Researcher: The target is a rubrerythrin diiron-binding domain-containing protein from unclassified Bdellovibrionales.

Target sequence: MNMTEFTNVSNSASRVSSQNLNKNVDFYDIMDFAILKEEEAHDVLLGLCNKMENPDAKKALSRLASEELEHIKVLQKLIAGGPGNFKASKVKFEKYQEQEFSDVLKTDATVKEVLEFTIAKEKDSYLFYNDMARAYKDKETKETLVNLANLEKAHQARLEKIYFRYFQPN

Starting minibinder: MDVRERFIELIYFQFDTLKEMKKVSKDSEKSKERFERRKAYVEAKIDNNYPEFGITEEEYLEFLDKLAAI

Modeller: Every structure and outcome here is a computational prediction, and none comes from an assay.

Researcher: The first candidate makes two mutations in the binder, Glu20Lys and Lys30Gln. How does it fare?

Modeller: It is disfavored by the calculation. Lys30 forms salt bridges with the target's Asp26 and Asp29, whereas neutral Gln30 only hydrogen-bonds to Asp26. Lys20 loses the glutamate's contact with the target's Ala80, and the binder shifts. Losing the charge pairing may matter, but either mutation could be responsible.

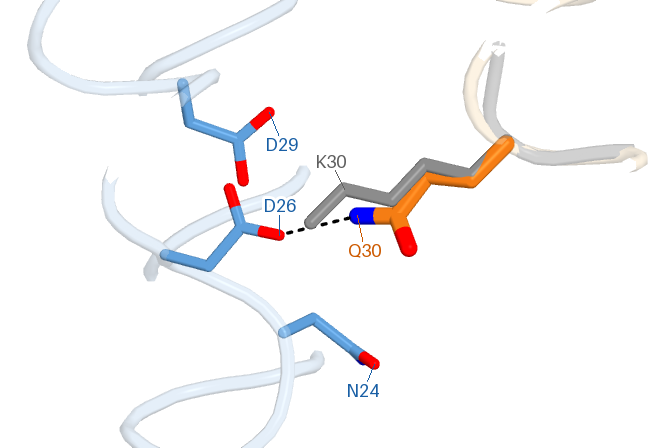
Lys30Gln near the target's Asn24, Asp26 and Asp29, with the old binder laid onto the new pose, the old side chain gray, the new one orange and target residues blue. Here and below, any dashes link polar atoms that lie close in one sampled model; the text follows the consensus of the predictions, so the two can differ.

Researcher: What about Arg6Asn with Glu20Ser?

Modeller: The calculation sees little difference, so the starting design stays. Like the arginine, Asn6 lies against the target's Leu46 and hydrogen-bonds to Ser62 and Ser66. Ser20 has no lasting contact, which suggests that touching the target's Ala80 is dispensable.

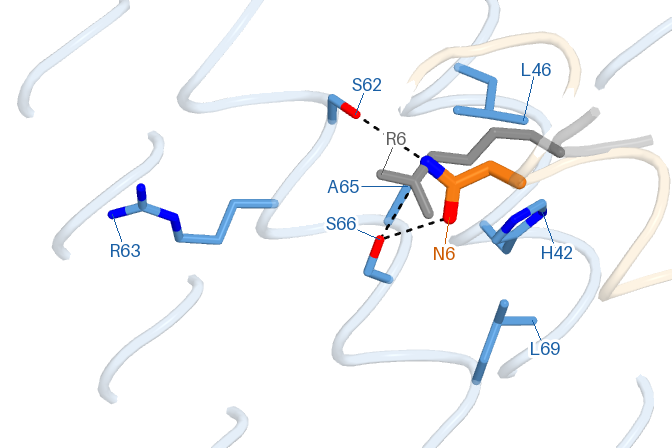
Arg6Asn among the target's His42, Leu46, Ser62 and Ser66.

Researcher: And Lys30Arg alone?

Modeller: That is disfavored. Arg30 keeps the lysine's salt bridges to the target's Asp26 and Asp29 and its hydrogen bond to the backbone of Asn24. The binder's Glu20 leaves the target's Ala80, but the contacts don't really explain the result.

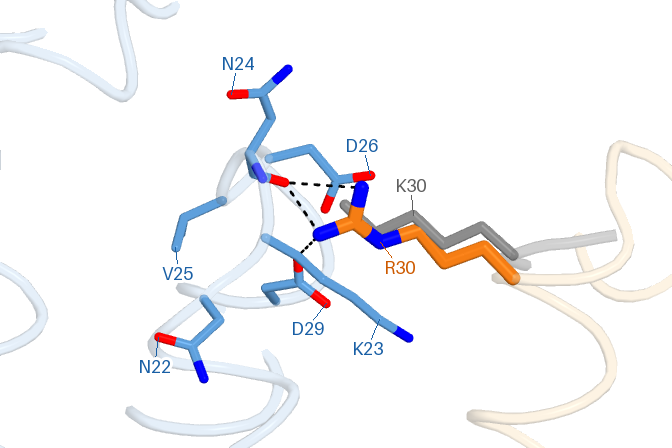
Lys30Arg beside the target's Asn24, Asp26 and Asp29.

Researcher: How do Val3His and Lys45Glu do together?

Modeller: They are neither favored nor disfavored, and aren't kept. His3 retains the valine's contacts with the target's Leu46 and Asn50 and adds a hydrogen bond to Asn50. Glu45 replaces a salt bridge to the target's Asp43 with two neighboring negative charges. A gain and a loss may be cancelling.

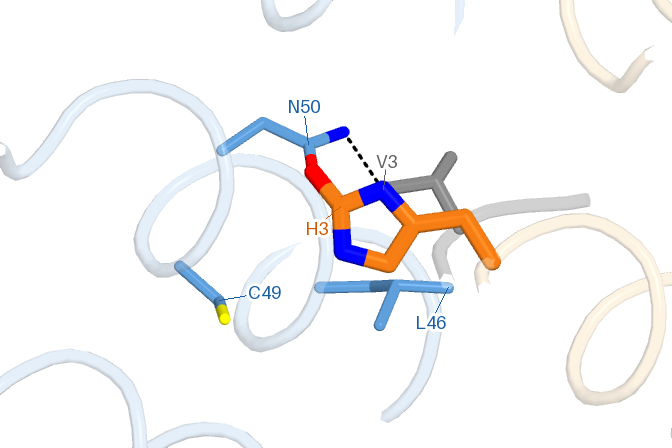
Val3His near the target's Leu46, Cys49 and Asn50.

Researcher: What does Asn49Leu do, on the binder's second helix?

Modeller: It leaves the prediction about level and is set aside. The asparagine touches only the target's Val9, while the hydrophobic leucine also reaches Phe6 and Asp43. Meanwhile, the first helix loses contact with the target's Ile35 and Tyr28, perhaps offsetting that.

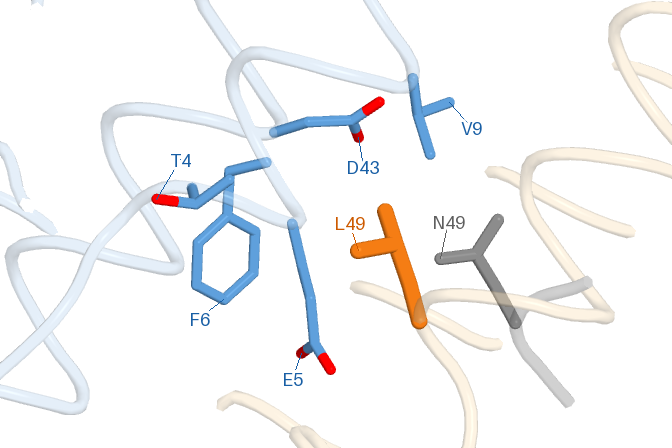
Asn49Leu by the target's Phe6, Val9 and Asp43.

Researcher: Suppose Glu20Lys is paired with Arg34Ser.

Modeller: The calculation strongly disfavors that and cannot place the binder reliably. In the starting design, Arg34 pairs with the target's Asp26 and Asp29 and rests against Tyr28. A short, neutral serine is ill suited to either job, although the charge reversal at binder position 20 may share the blame.

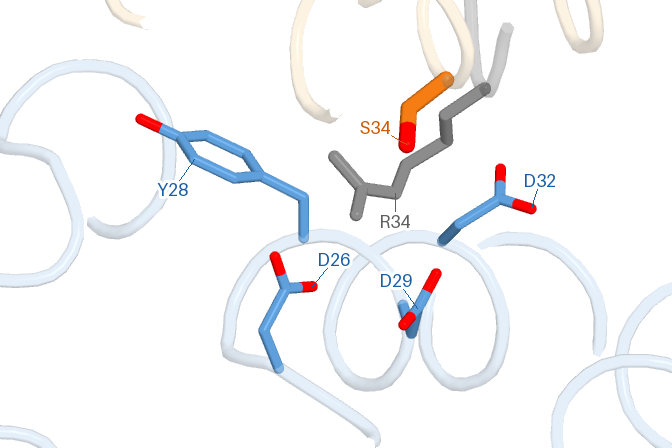
Arg34Ser with the target's Asp26, Tyr28, Asp29 and Asp32.

Researcher: What comes of Arg6His and Lys26Glu?

Modeller: This candidate is strongly favored and becomes the best design so far, carrying both mutations forward. His6 keeps the arginine's contacts with the target's Leu46 and Ser66 and a hydrogen bond to Ser62, and now also lies against Ser62 and Ala65. A compact ring plausibly suits these small residues. Binder position 26 has no stable contact before or after, but its charge could matter indirectly, so the credit can't be divided.

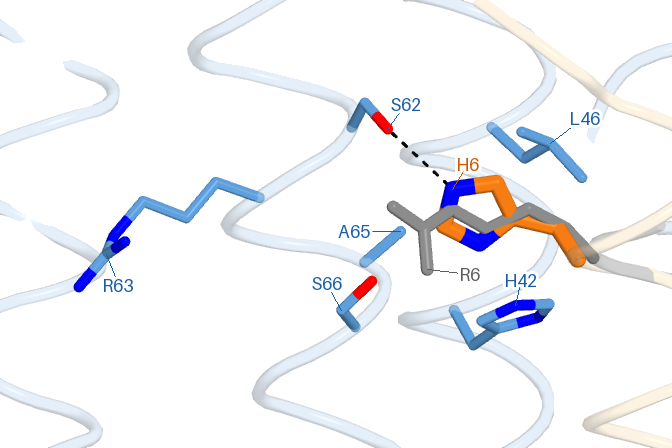
Arg6His among the target's Leu46, Ser62, Ala65 and Ser66.

Researcher: What if that histidine changes, with His6Gln?

Modeller: Glutamine is disfavored by the calculation. It hydrogen-bonds to the backbone of the target's Ser62 and Ser66, but gives up the ring's close fit against Ser62 and Ala65. I infer that shape matters more here than added hydrogen bonding.

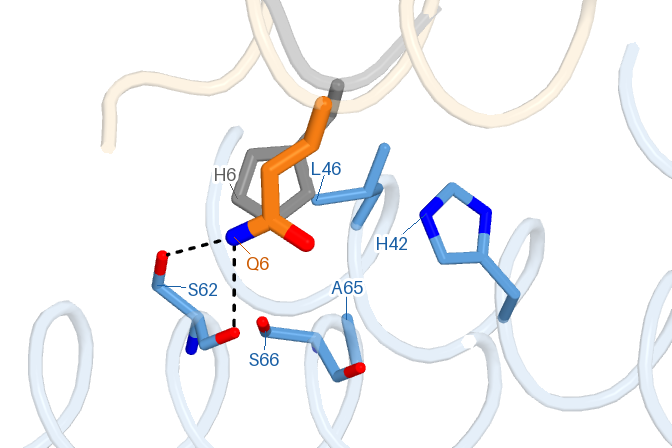
His6Gln near the target's Leu46, Ser62, Ala65 and Ser66.

Researcher: How about two tryptophans, Glu9Trp and Tyr41Trp?

Modeller: They are heavily disfavored, and the binder's placement becomes uncertain. In the best design so far, Glu9 touches the target's Leu69, and Tyr41 sits against Ala13 and Leu36. One or both sites may lack room for so large a ring.

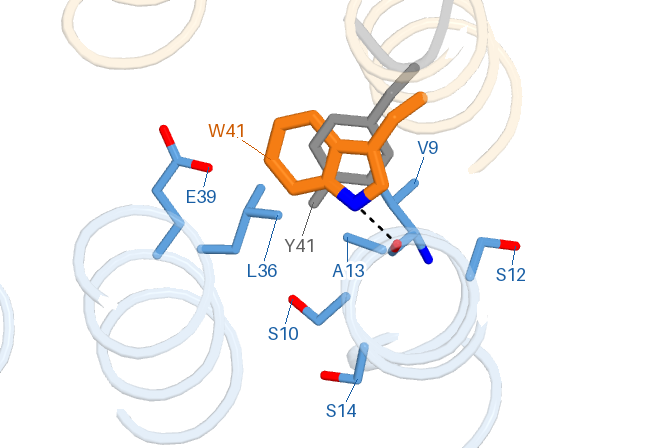
Tyr41Trp with the target's Ala13, Leu36 and Glu39.

Researcher: And His6Asn?

Modeller: The calculation disfavors it, so histidine stays. Asn6 hydrogen-bonds to the target's Ser62 and Ser66 and still touches Leu46, but loses Ala65. As with glutamine, an amide seems to cover this patch less well than the ring.

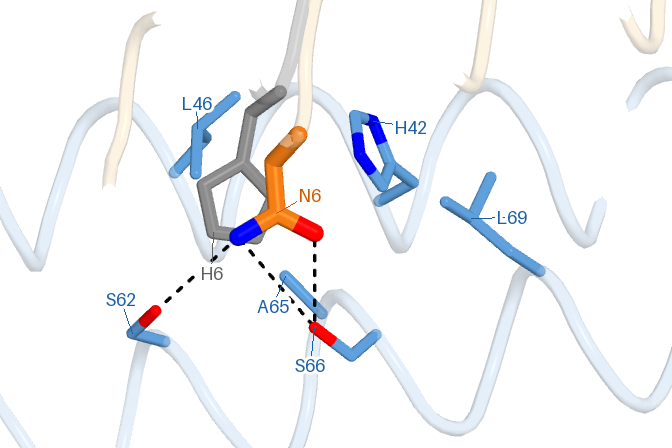
His6Asn beside the target's His42, Leu46, Ser62, Ala65 and Ser66.

Researcher: What is the result for Glu20Tyr with Arg37Trp?

Modeller: The pair is disfavored. Tyr20 adds the target's Gln76 to the existing Ala80 contact, and Trp37 touches the target's Val16 just as the arginine does. The binder's Arg38 loses its hydrogen bond to the backbone of the target's Asp32. Removing a positive charge near this acidic surface might hurt, but neither mutation is isolated.

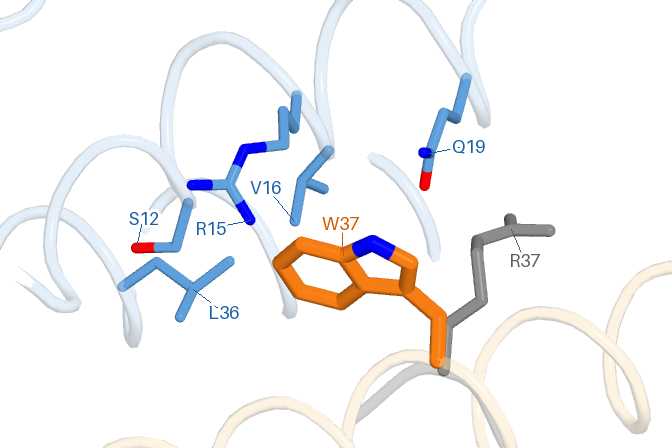
Arg37Trp near the target's Arg15, Val16 and Leu36.

Researcher: Does Gln14Thr change anything?

Modeller: The calculation is indifferent, and glutamine stays. Both side chains rest against the target's Glu39, so a shorter polar residue appears adequate, even though the binder's Arg34 and Arg38 loosen their hold on the target's Asp32.

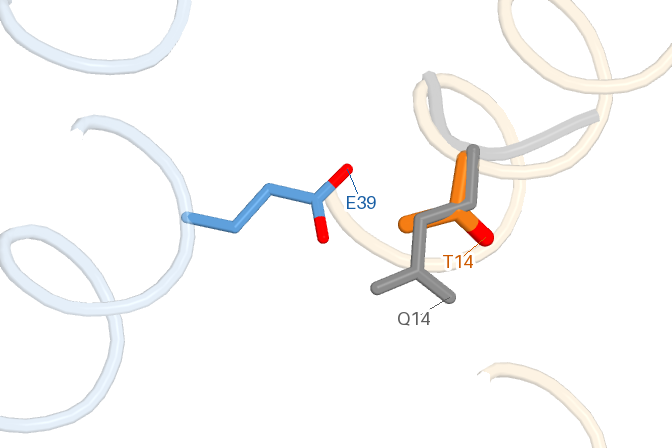
Gln14Thr next to the target's Glu39.

Researcher: What about Lys45Arg?

Modeller: It is favored by the calculation and joins the best design so far. Both residues form a salt bridge with the target's Asp43, so the contacts alone don't account for the gain. Arginine's flat guanidinium group may meet the carboxylate with better geometry.

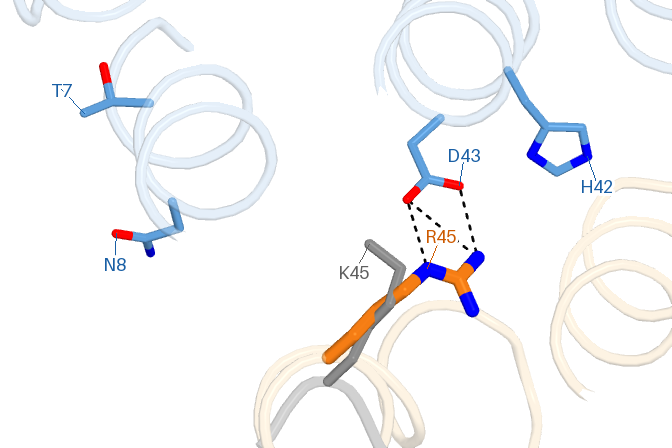
Lys45Arg near the target's His42 and Asp43.

Researcher: How do Leu10Gln and Arg34Phe fare?

Modeller: They are disfavored by a wide margin. Polar Gln10 keeps the leucine's contacts with the target's His42 and Leu69 but loses Glu39. Phe34 touches the target's Tyr28, Asp32 and Ile79, but cannot replace the arginine's salt bridges to Asp26 and Asp29. The binder shifts, and its first helix sheds further contacts. Both large setbacks involving binder position 34 remove its charge, which is suggestive, though each includes another mutation.

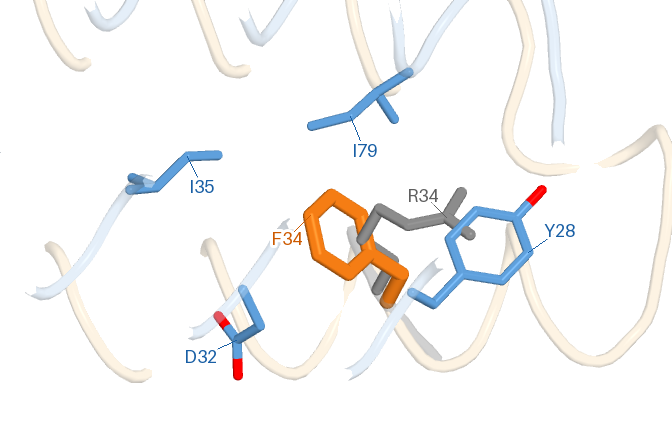
Arg34Phe among the target's Tyr28, Asp32, Ile35 and Ile79, with the old binder laid onto the new pose.

Researcher: And Met1Lys with Tyr41Gln?

Modeller: The outcome is essentially unchanged, and neither is adopted. Lys1 keeps the methionine's backbone hydrogen bond to the target's Ser62 and adds a bond to Ser66. Tyr41 lies against the target's Ser12, Ala13 and Leu36, whereas Gln41 only grazes Val16 and Leu36. Either the ring is dispensable or the lysine compensates.

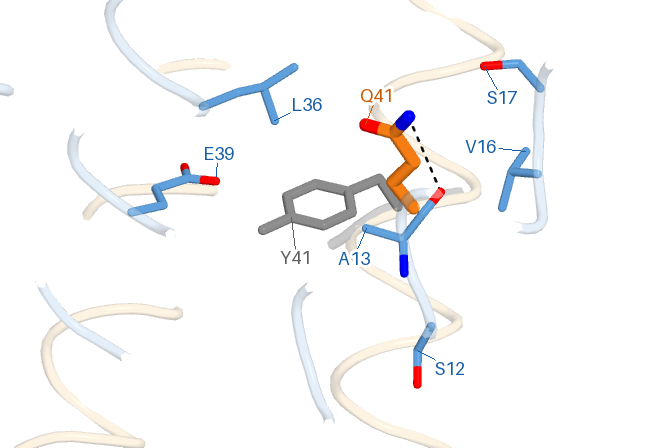
Tyr41Gln near the target's Ser12, Ala13, Val16 and Leu36.

Researcher: What happens when Arg38Asn accompanies Asn49Leu?

Modeller: The calculation favors this candidate, and both mutations enter the best design so far. Asn38 trades the arginine's salt bridges with the target's Asp32 and Glu39 for hydrogen bonds to Arg15 and Asp32. Leu49 rests against the target's Asp43, where the asparagine only brushes Val9. The binder shifts, its Arg34 now pairing with the target's Asp32 and its His6 leaving the target's Ala65. Asn49Leu alone is neutral in the starting design, so the gain may come from Asn38 or from the combination.

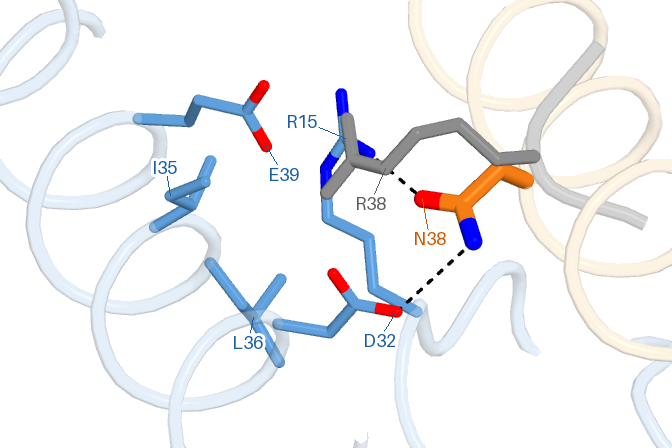
Arg38Asn among the target's Arg15, Asp32, Leu36 and Glu39.

Researcher: From there, what about His6Asn with Asn38Lys?

Modeller: It comes out about even, so nothing is carried forward. Asn6 swaps the ring's contact with the target's Ser66 for a hydrogen bond. Lys38 leaves the target's Arg15 and Asp32 to pair with Glu39. The binder moves again and gains salt bridges to the target's Lys73 and Asp29. These may offset the loss of histidine, or the ring may matter less once it no longer reaches the target's Ala65.

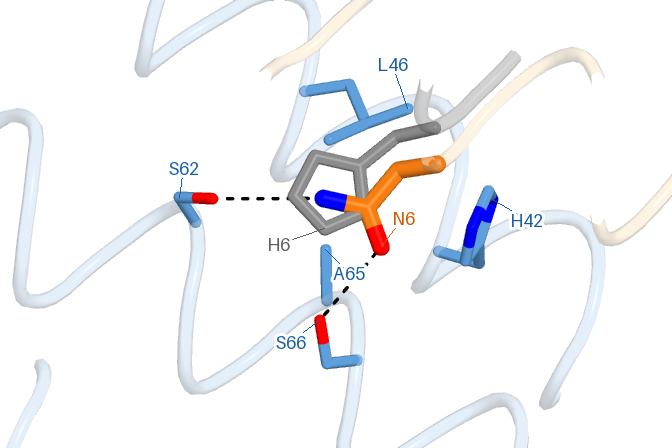
His6Asn near the target's Leu46, Ser62 and Ser66.

Researcher: What does Thr17Val do?

Modeller: The calculation has no real preference, and threonine stays. Valine sits more fully against the target's Gln76, which the similarly sized threonine only skims. The hydroxyl seems to contribute little in this pose.

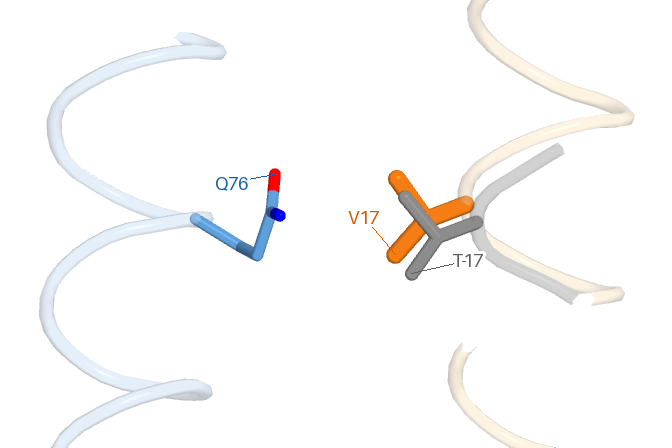
Thr17Val beside the target's Gln76.

Researcher: And Phe13Asp together with Thr17Gln?

Modeller: That combination is disfavored. Phe13 spreads across the target's Leu69, Ile72, Lys73 and Gln76, while Asp13 only hydrogen-bonds to Gln76. Gln17 reaches further than threonine, meeting the target's Ile35 and Gln76. Replacing a ring with a small charged group on a largely hydrophobic patch is the likelier cause, though it isn't isolated.

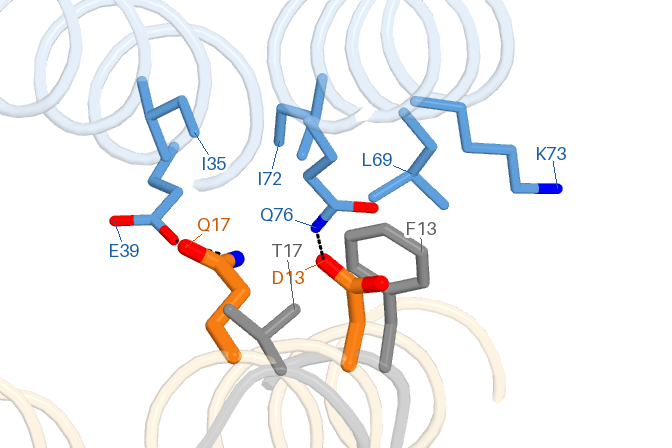
Phe13Asp and Thr17Gln with the target's Ile35, Leu69, Ile72, Lys73 and Gln76.

Researcher: Which design is best overall?

Modeller: The one carrying Arg6His, Lys26Glu, Arg38Asn, Lys45Arg and Asn49Leu. The calculation strongly favors it over the start, and its interface is predicted with confidence.

Final sequence: MDVREHFIELIYFQFDTLKEMKKVSEDSEKSKERFERNKAYVEARIDNLYPEFGITEEEYLEFLDKLAAI

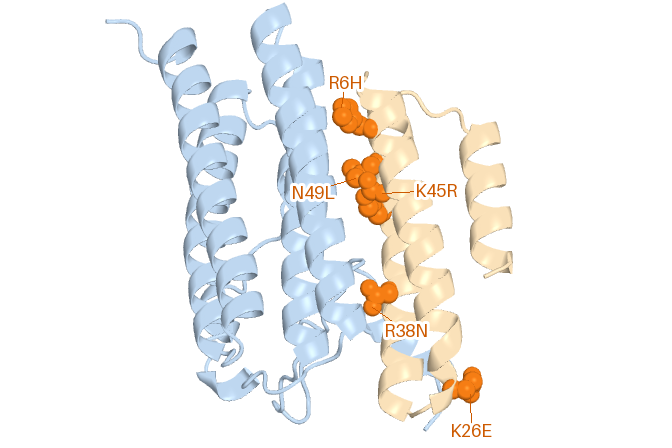
The final complex, with the target pale blue, the binder pale orange and the side chains that differ from the start as orange spheres.

Researcher: So what does this target want from a binder?

Modeller: On the binder's first helix, the predictions favor histidine at position 6, against the target's Leu46, Ser62 and Ser66. Hydrophobic side chains at 3, 10 and 13 cover the neighboring surface, with Phe13 over the target's Leu69 and Ile72.

On the second helix, they favor positive charges facing the target's aspartates: lysine at 30 for Asp26, arginine at 34 for Asp32, arginine at 37 for Asp29 and arginine at 45 for Asp43. Position 38 does well as a neutral asparagine between the target's Arg15 and Asp32, at least alongside leucine at binder position 49. The binder's Tyr41 rests on the target's Leu36, though it may be replaceable, and positions 14 and 17 tolerate modest substitutions.

The predictions argue against arginine at 30 and generally against amides at 6. With less certainty, since these mutations come in pairs, they also discourage removing the charge at 30, 34 or 37, making 10 or 13 polar, putting lysine at 20, and placing tryptophans at 9 and 41.